The target is MKRN2 opposite strand protein-like, from Chelicerata, and the sequence shown may be just one domain of it. Its binding site combines a loop rich in proline and hydrophobic residues with nearby strands, charged loops and a helical patch.

Target sequence: MHGDPGILCFQHCKREAKIFCFKLPKTCRLCGGDLETSELRIPPFRVPYPFISAKNVPCCVVIKPTTGNFLCNYRNSSDLHIGVTSSEGDVYEFDKEGLLTGKNEDWVECLAVPVVAKYDNTWKEFWDYTLQVVSTQEKWDCSRYHEENHNCYTFVLTFLRTLQLKELKSSLQNKMRFCMDFIIPRTRGAAKYIALFRILQKDGVCVQC

Starting binder, a 65-residue minibinder: EYKIKDFDNPEDILEALRILFDLSDDDIEKLKNSDNFDEIIDLFFYGDSDDFKEAIEEILGIRLR

Here is the predicted structure of the unmutated complex.
Amino acid sequence: MHGDPGILCFQHCKREAKIFCFKLPKTCRLCGGDLETSELRIPPFRVPYPFISAKNVPCCVVIKPTTGNFLCNYRNSSDLHIGVTSSEGDVYEFDKEGLLTGKNEDWVECLAVPVVAKYDNTWKEFWDYTLQVVSTQEKWDCSRYHEENHNCYTFVLTFLRTLQLKELKSSLQNKMRFCMDFIIPRTRGAAKYIALFRILQKDGVCVQC
Amino acid sequence: EYKIKDFDNPEDILEALRILFDLSDDDIEKLKNSDNFDEIIDLFFYGDSDDFKEAIEEILGIRLR
């Protein structure tokens, strides 16, 4: 199981200089001062880890790289795969093998996009019912899969459109709109964490002003 | 003593901002209730200091030192 590598951020001798590390160093990268005996301007904060198990994010759109995982493998040009979680966190997805449900072992380190700010039991039942109705349509047969016009995005968009949420109508016009509004903001945020992680793997410390 | 803080509770980031910019309780409440709070957290970790200050100033309607 992958997990949060525990990136820390603190400030020592310079108000606007953030220092990132996996483990608090003995000496400050900027001034050389002893961190065990001096006061920090800002104590170490754990940088929020953006990846989560789909099982823990009910009623969401979920995102992962088509191959590998975000932390180790993701690049700007990487193909993405998406799905939808039920109210119990089970992932529904469409790929070359057809409509798949409950393969949550493949979604342990994913990004989540909540569609609704809060839910009640009636909304959860409607969400799950809509998932059942859409996922059982004949068009999600593996022989119908097409990477350009009948793929994982087609399934997720069909599901979201079937919910008939007025506030989502403009975002669901087409795949480009959907990606601009929901996918790219999440992957852009994750990319910042990934880039920082790779710098820290290489250098052990990163300073940003 | 250096306890590691966590943003599962956003009050920790708000306290760091209070210390950094000497903000009032009213200022903290405005930041806490801002629609842009996720952006504030992102800028705290990943933004340069000028962009971060401008975002805070815009939300609070004040000028930071």

The central target loop runs from Arg41 to Pro48, with Arg15, Glu16, Lys18 and Lys192 elsewhere in the site. All structures and binding effects here are computed, not measured. Edits always refer to the binder, and each mutant is built on and compared with the running best, initially the starting design.

What do F44W and F45Q do together? Both residues lie in the binder's third helix and hydrogen-bond through their backbones to target Lys18, and binder Phe45 also rests against target Cys9, Phe45, Val47 and Pro48. The mutant ranks far lower and cannot be placed reliably on the target. A polar glutamine probably suits that hydrophobic patch poorly, though the bulkier tryptophan may contribute.

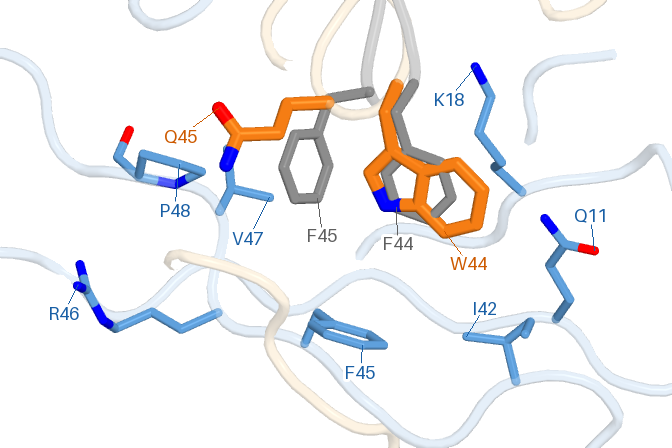
F44W and F45Q are overlaid on the earlier pose near target Lys18, Ile42, Phe45 and Val47, with old side chains gray, new ones orange and target residues blue. In every panel, a dashed line is a polar contact in that particular model; the text follows the consensus of the predictions, so the two can differ.

How does K5D fare alongside L43I? Lys5, in the binder's opening loop, lies against target Pro43 and Phe45 and forms backbone hydrogen bonds with Pro44 and Arg46. Binder Leu43, in the third helix, only grazes target Lys18. Predicted binding is weaker, and the pose is uncertain. Short, charged aspartate may be a poor substitute for lysine's long carbon chain, but the two edits cannot be separated.

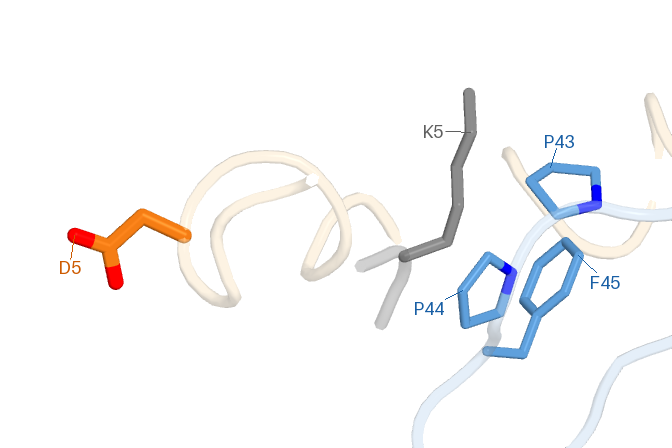
K5D is overlaid on the earlier pose beside target Pro43, Pro44 and Phe45.

What follows from L20Q, in the first helix, where the leucine sits against target Ile42? Predicted affinity rises, and this mutant becomes the running best. The glutamine makes light contact with target Gln11, Arg15 and Ile42, while binder Phe44 gains packing against target Ile42 and Phe45. An amide may suit this border between polar and hydrophobic surface, or the benefit may come through Phe44.

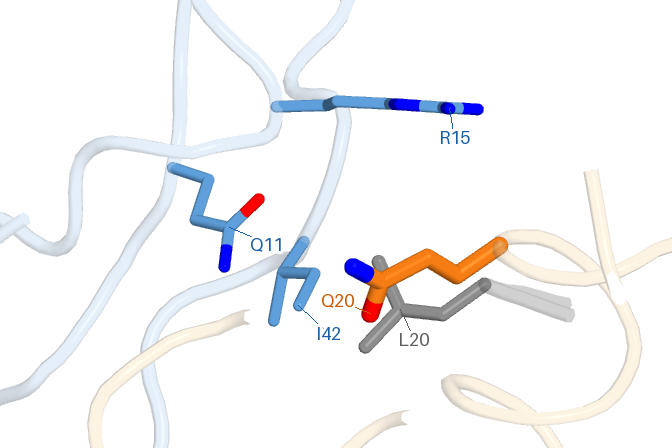
L20Q is shown with target Gln11, Arg15 and Ile42.

What about S49F, which replaces a fourth-helix serine lying against target Glu16? The mutant ranks higher, so the edit is kept. The ring lies on target Arg15 and Glu16, and the backbone hydrogen-bonds with Cys209. Binder Ala16 now reaches target Ile42, and Gln20 bonds to the target's Arg15 backbone, although the third helix loses its bonds to Lys18. The ring probably helps by covering the carbon portions of two charged side chains.

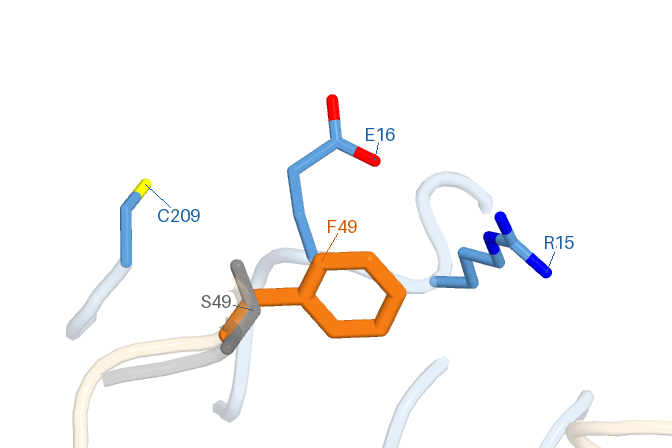
S49F is shown with target Arg15, Glu16 and Cys209.

Where does pairing K5A with F49W lead? Binder Lys5 lines target Pro43 and Phe45, and Phe49 covers target Arg15 and Glu16. The mutant is predicted to bind much worse, with no dependable pose. Alanine may offer too little packing surface, tryptophan may be too large, or both.

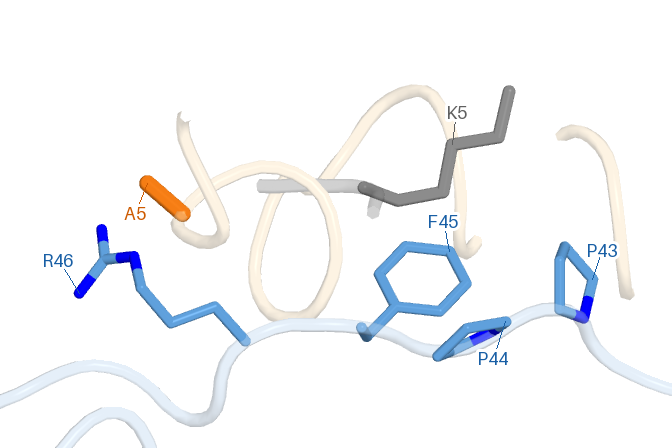
K5A is overlaid on the earlier pose beside target Pro43, Pro44, Phe45 and Arg46.

What happens with K3S and A16V? Binder Lys3, in the opening loop, just brushes target Pro44, while Ala16 in the first helix sits against target Ile42 and Phe45. Predicted affinity falls sharply. Ser3 has no stable contact, and Val16 keeps the alanine's partners, but the binder shifts. Its third helix gains contacts with target Lys18 and Phe20, while its Tyr2 loses target Ser38, Leu40 and Pro44. Branched valine may push the binder out of place, though the serine could share responsibility.

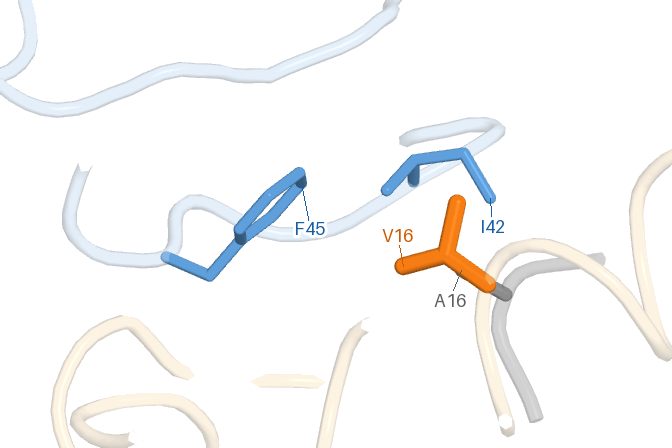
A16V is shown with target Ile42 and Phe45.

How do D48N and F49E compare with the running best? Binder Asp48, in the loop before the fourth helix, lightly touches target Cys209, and Phe49 lies across target Arg15 and Glu16. The predicted effect is negative. Asn48 makes only faint contacts. Glu49 forms a salt bridge with target Arg15 but also puts negative charge beside Glu16, which may cancel the benefit. The backbone bond to Cys209 disappears, as do the links from binder Ala16 to target Ile42 and from Gln20 to the Arg15 backbone.

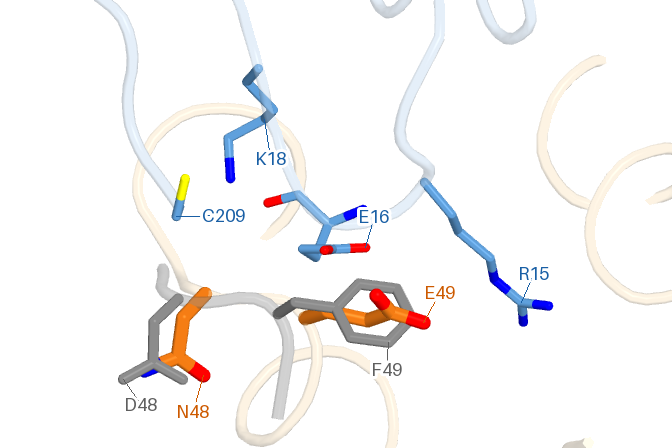
D48N and F49E are shown with target Arg15, Glu16, Lys18 and Cys209.

And D42K with F49Q? Binder Asp42, in the third helix, forms a salt bridge with target Lys192, and Phe49 rests on target Arg15 and Glu16. Predicted binding is far weaker, and no trustworthy pose emerges. Lysine would turn an attraction into a repulsion, and glutamine gives up the ring's broad surface, so either edit could account for it.

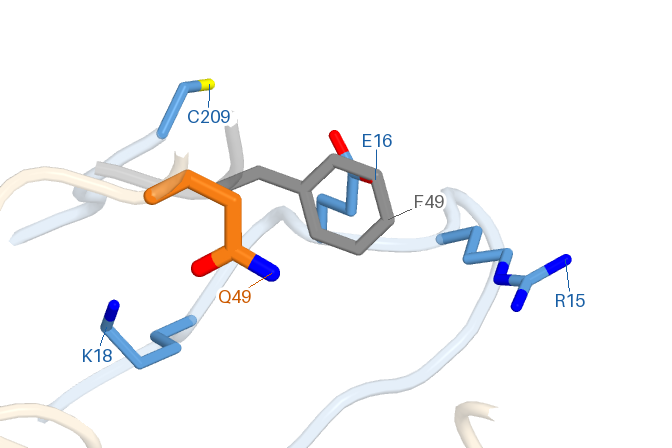
F49Q is shown with target Arg15, Glu16, Lys18 and Cys209.

What comes of combining K5G and F7W in the opening loop? Binder Lys5 runs along target Pro43 to Arg46, and Phe7 leans on target Pro48. This mutant ranks much lower, and its placement is unresolved. Glycine removes side-chain packing and may loosen a backbone that pairs with the target, while tryptophan may crowd its surroundings.

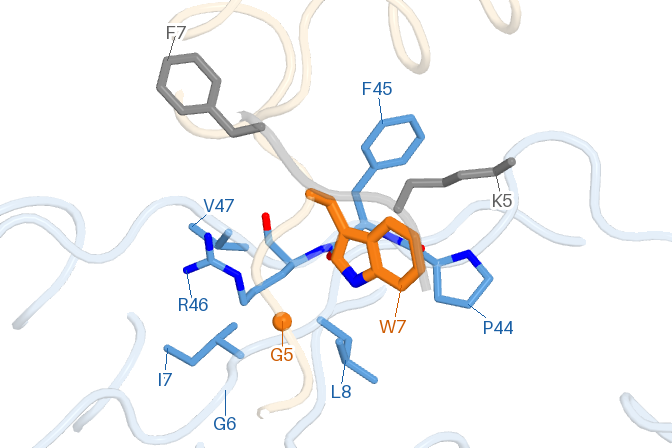
K5G and F7W are overlaid on the earlier pose near target Leu8, Pro44, Phe45, Arg46 and Val47.

What is the effect of K5L with Y46F? Binder Lys5 contacts target Pro43 and Phe45, and Tyr46 in the third helix contacts target Lys192. The mutant is predicted to bind better, and both edits are carried forward. Leu5 retains the lysine's packing and backbone bonds, and Phe46 touches target Val47 and Tyr193 as well as Lys192. Binder Ile19 reaches target Ile42, and Phe44 regains its bond to Lys18. Both edits put more hydrophobic side chains on largely nonpolar surface, a plausible reason, though neither can be credited alone.

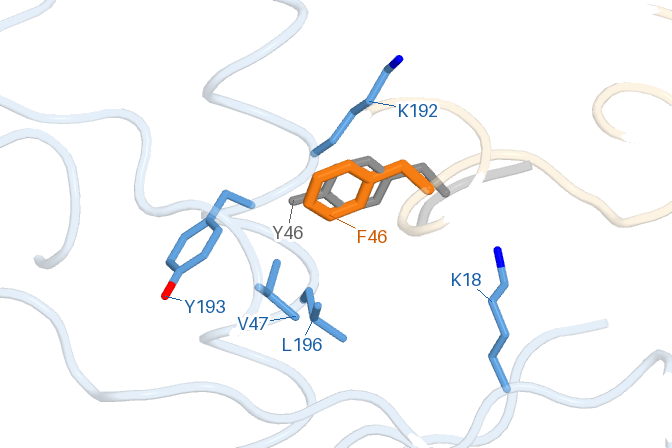
Y46F is shown with target Lys18, Val47, Lys192, Tyr193 and Leu196.

What does K3P do to a loop position whose lysine skims target Pro43 and Pro44? The ranking is essentially unchanged, and the edit is not kept. Proline still brushes Pro44, suggesting that this side chain adds little to the interface.

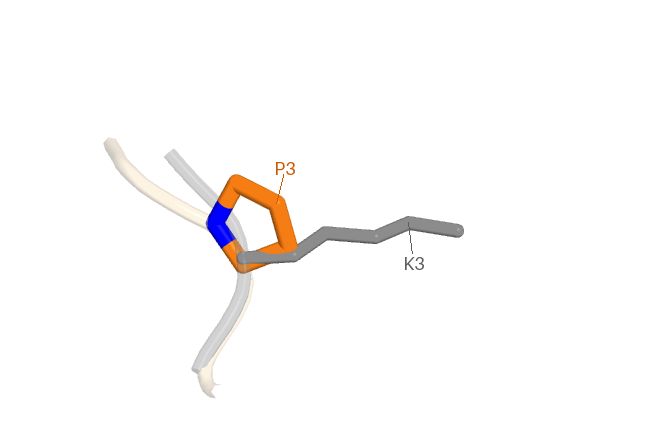
K3P is shown with no target residue close enough to be drawn.

How does the design respond to D42E, where the aspartate pairs with target Lys192? Predicted affinity holds about level, so Asp42 stays. Glutamate makes the same salt bridge, which suggests that either length of acid can reach the flexible lysine.

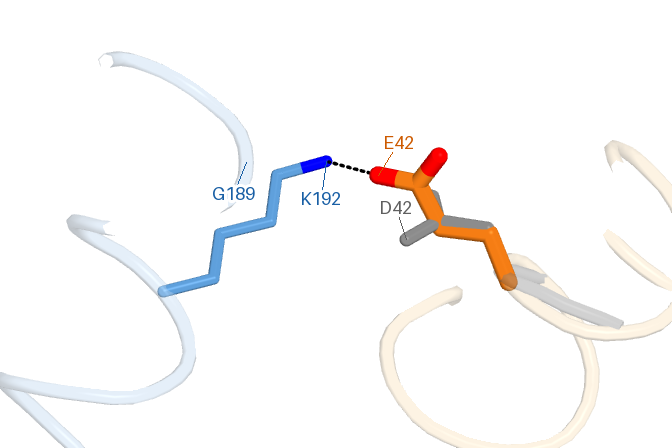
D42E is shown with target Gly189 and Lys192.

What do F7P and G47S bring about? Binder Phe7 touches target Pro48, and Gly47, in the loop after the third helix, bonds through its backbone to target Lys18. The predicted effect is positive, and the pair joins the running best. Pro7 contacts both Arg46 and Pro48 of the target, and Ser47 keeps the Lys18 bond. Binder Ile4 gains target Arg46, while Gln20 and Phe44 pack against target Ile42 as Ile19 leaves it. Both edits restrict backbone motion and may steady their loops, but their separate shares are unknown.

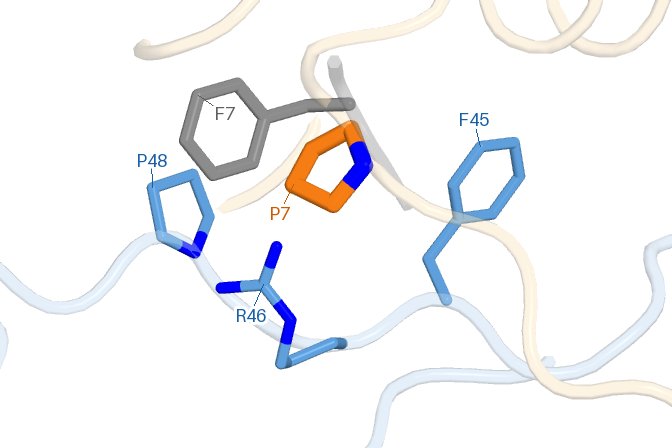
F7P is shown with target Phe45, Arg46 and Pro48.

What if Q20M and F45M are made together? Binder Gln20 by now hydrogen-bonds to target Gln11 and Arg15 and touches Ile42, while binder Phe45 sits on target Cys9, Phe45, Val47 and Pro48. Predicted affinity falls steeply. Met45 keeps the same partners, but Met20 lacks the amide's bonds to Gln11 and the Arg15 backbone. A few contacts appear elsewhere, while binder Ile4 loses target Arg46 and Phe46 loses Val47. The missing hydrogen bonds may be responsible, or flexible methionine may fill the patch less well than a ring.

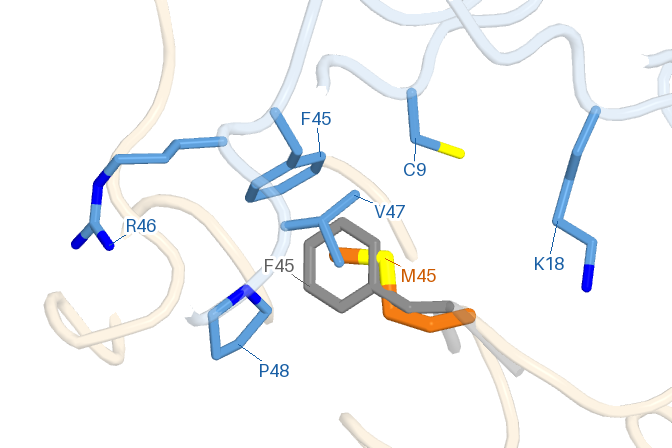
F45M is shown with target Cys9, Lys18, Phe45, Arg46, Val47 and Pro48.

What results from E1D, at the binder's tip, where the glutamate has only a glancing contact with target Glu36? The mutant ranks about the same and is not adopted. Aspartate makes no lasting contact, so this position seems peripheral.

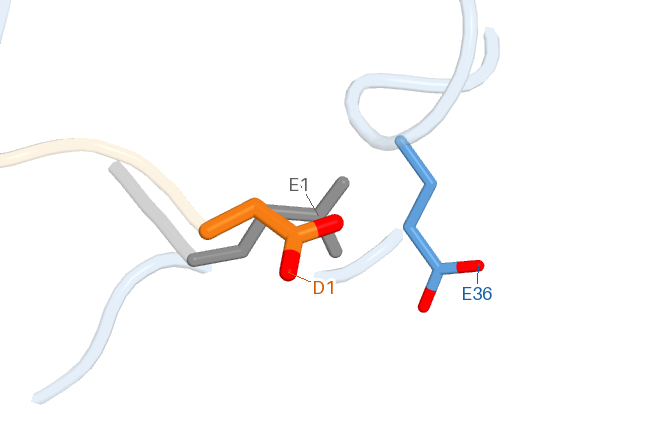
E1D is shown with target Glu36.

The best design overall carries K5L, F7P, L20Q, Y46F, G47S and S49F. It ranks far higher than the start, and its interface is predicted with confidence.

Final sequence: EYKILDPDNPEDILEALRIQFDLSDDDIEKLKNSDNFDEIIDLFFFSDFDDFKEAIEEILGIRLR

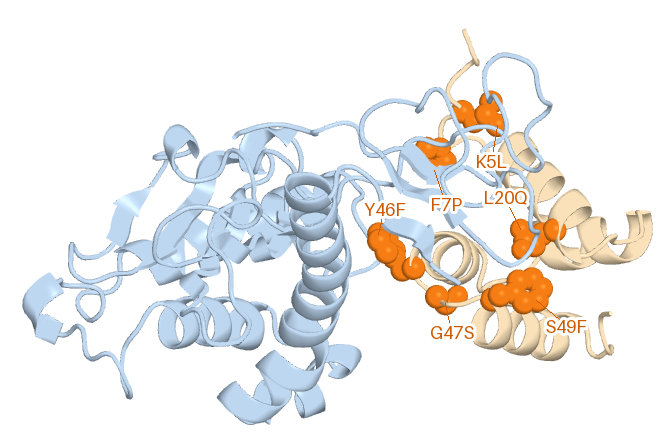
The whole final complex is shown with the target pale blue, the binder pale orange and side chains that differ from the start as orange spheres.

What does this target want from a binder? The predictions favor hydrophobic cover for its Ile42 to Pro48 loop, from binder Leu5, Pro7, a small Ala16 and phenylalanines at 44, 45 and 46. Backbone hydrogen bonds tie binder position 5 to target Pro44 and Arg46, and positions 44, 45 and 47 to Lys18. At the edges, they favor glutamine at binder position 20 beside target Gln11 and Arg15, phenylalanine at 49 across Arg15 and Glu16, and either acid at 42 facing Lys192. Binder Asp6 pairs with target Arg46, while positions 1 and 3 look more forgiving.

The warnings are less certain, because they all come from paired edits. The predictions disfavor tiny or acidic residues at binder position 5, extra bulk at 7, 16 or 44, positive charge at 42, loss of the amide at 20, and replacing the phenylalanine at 45 or 49.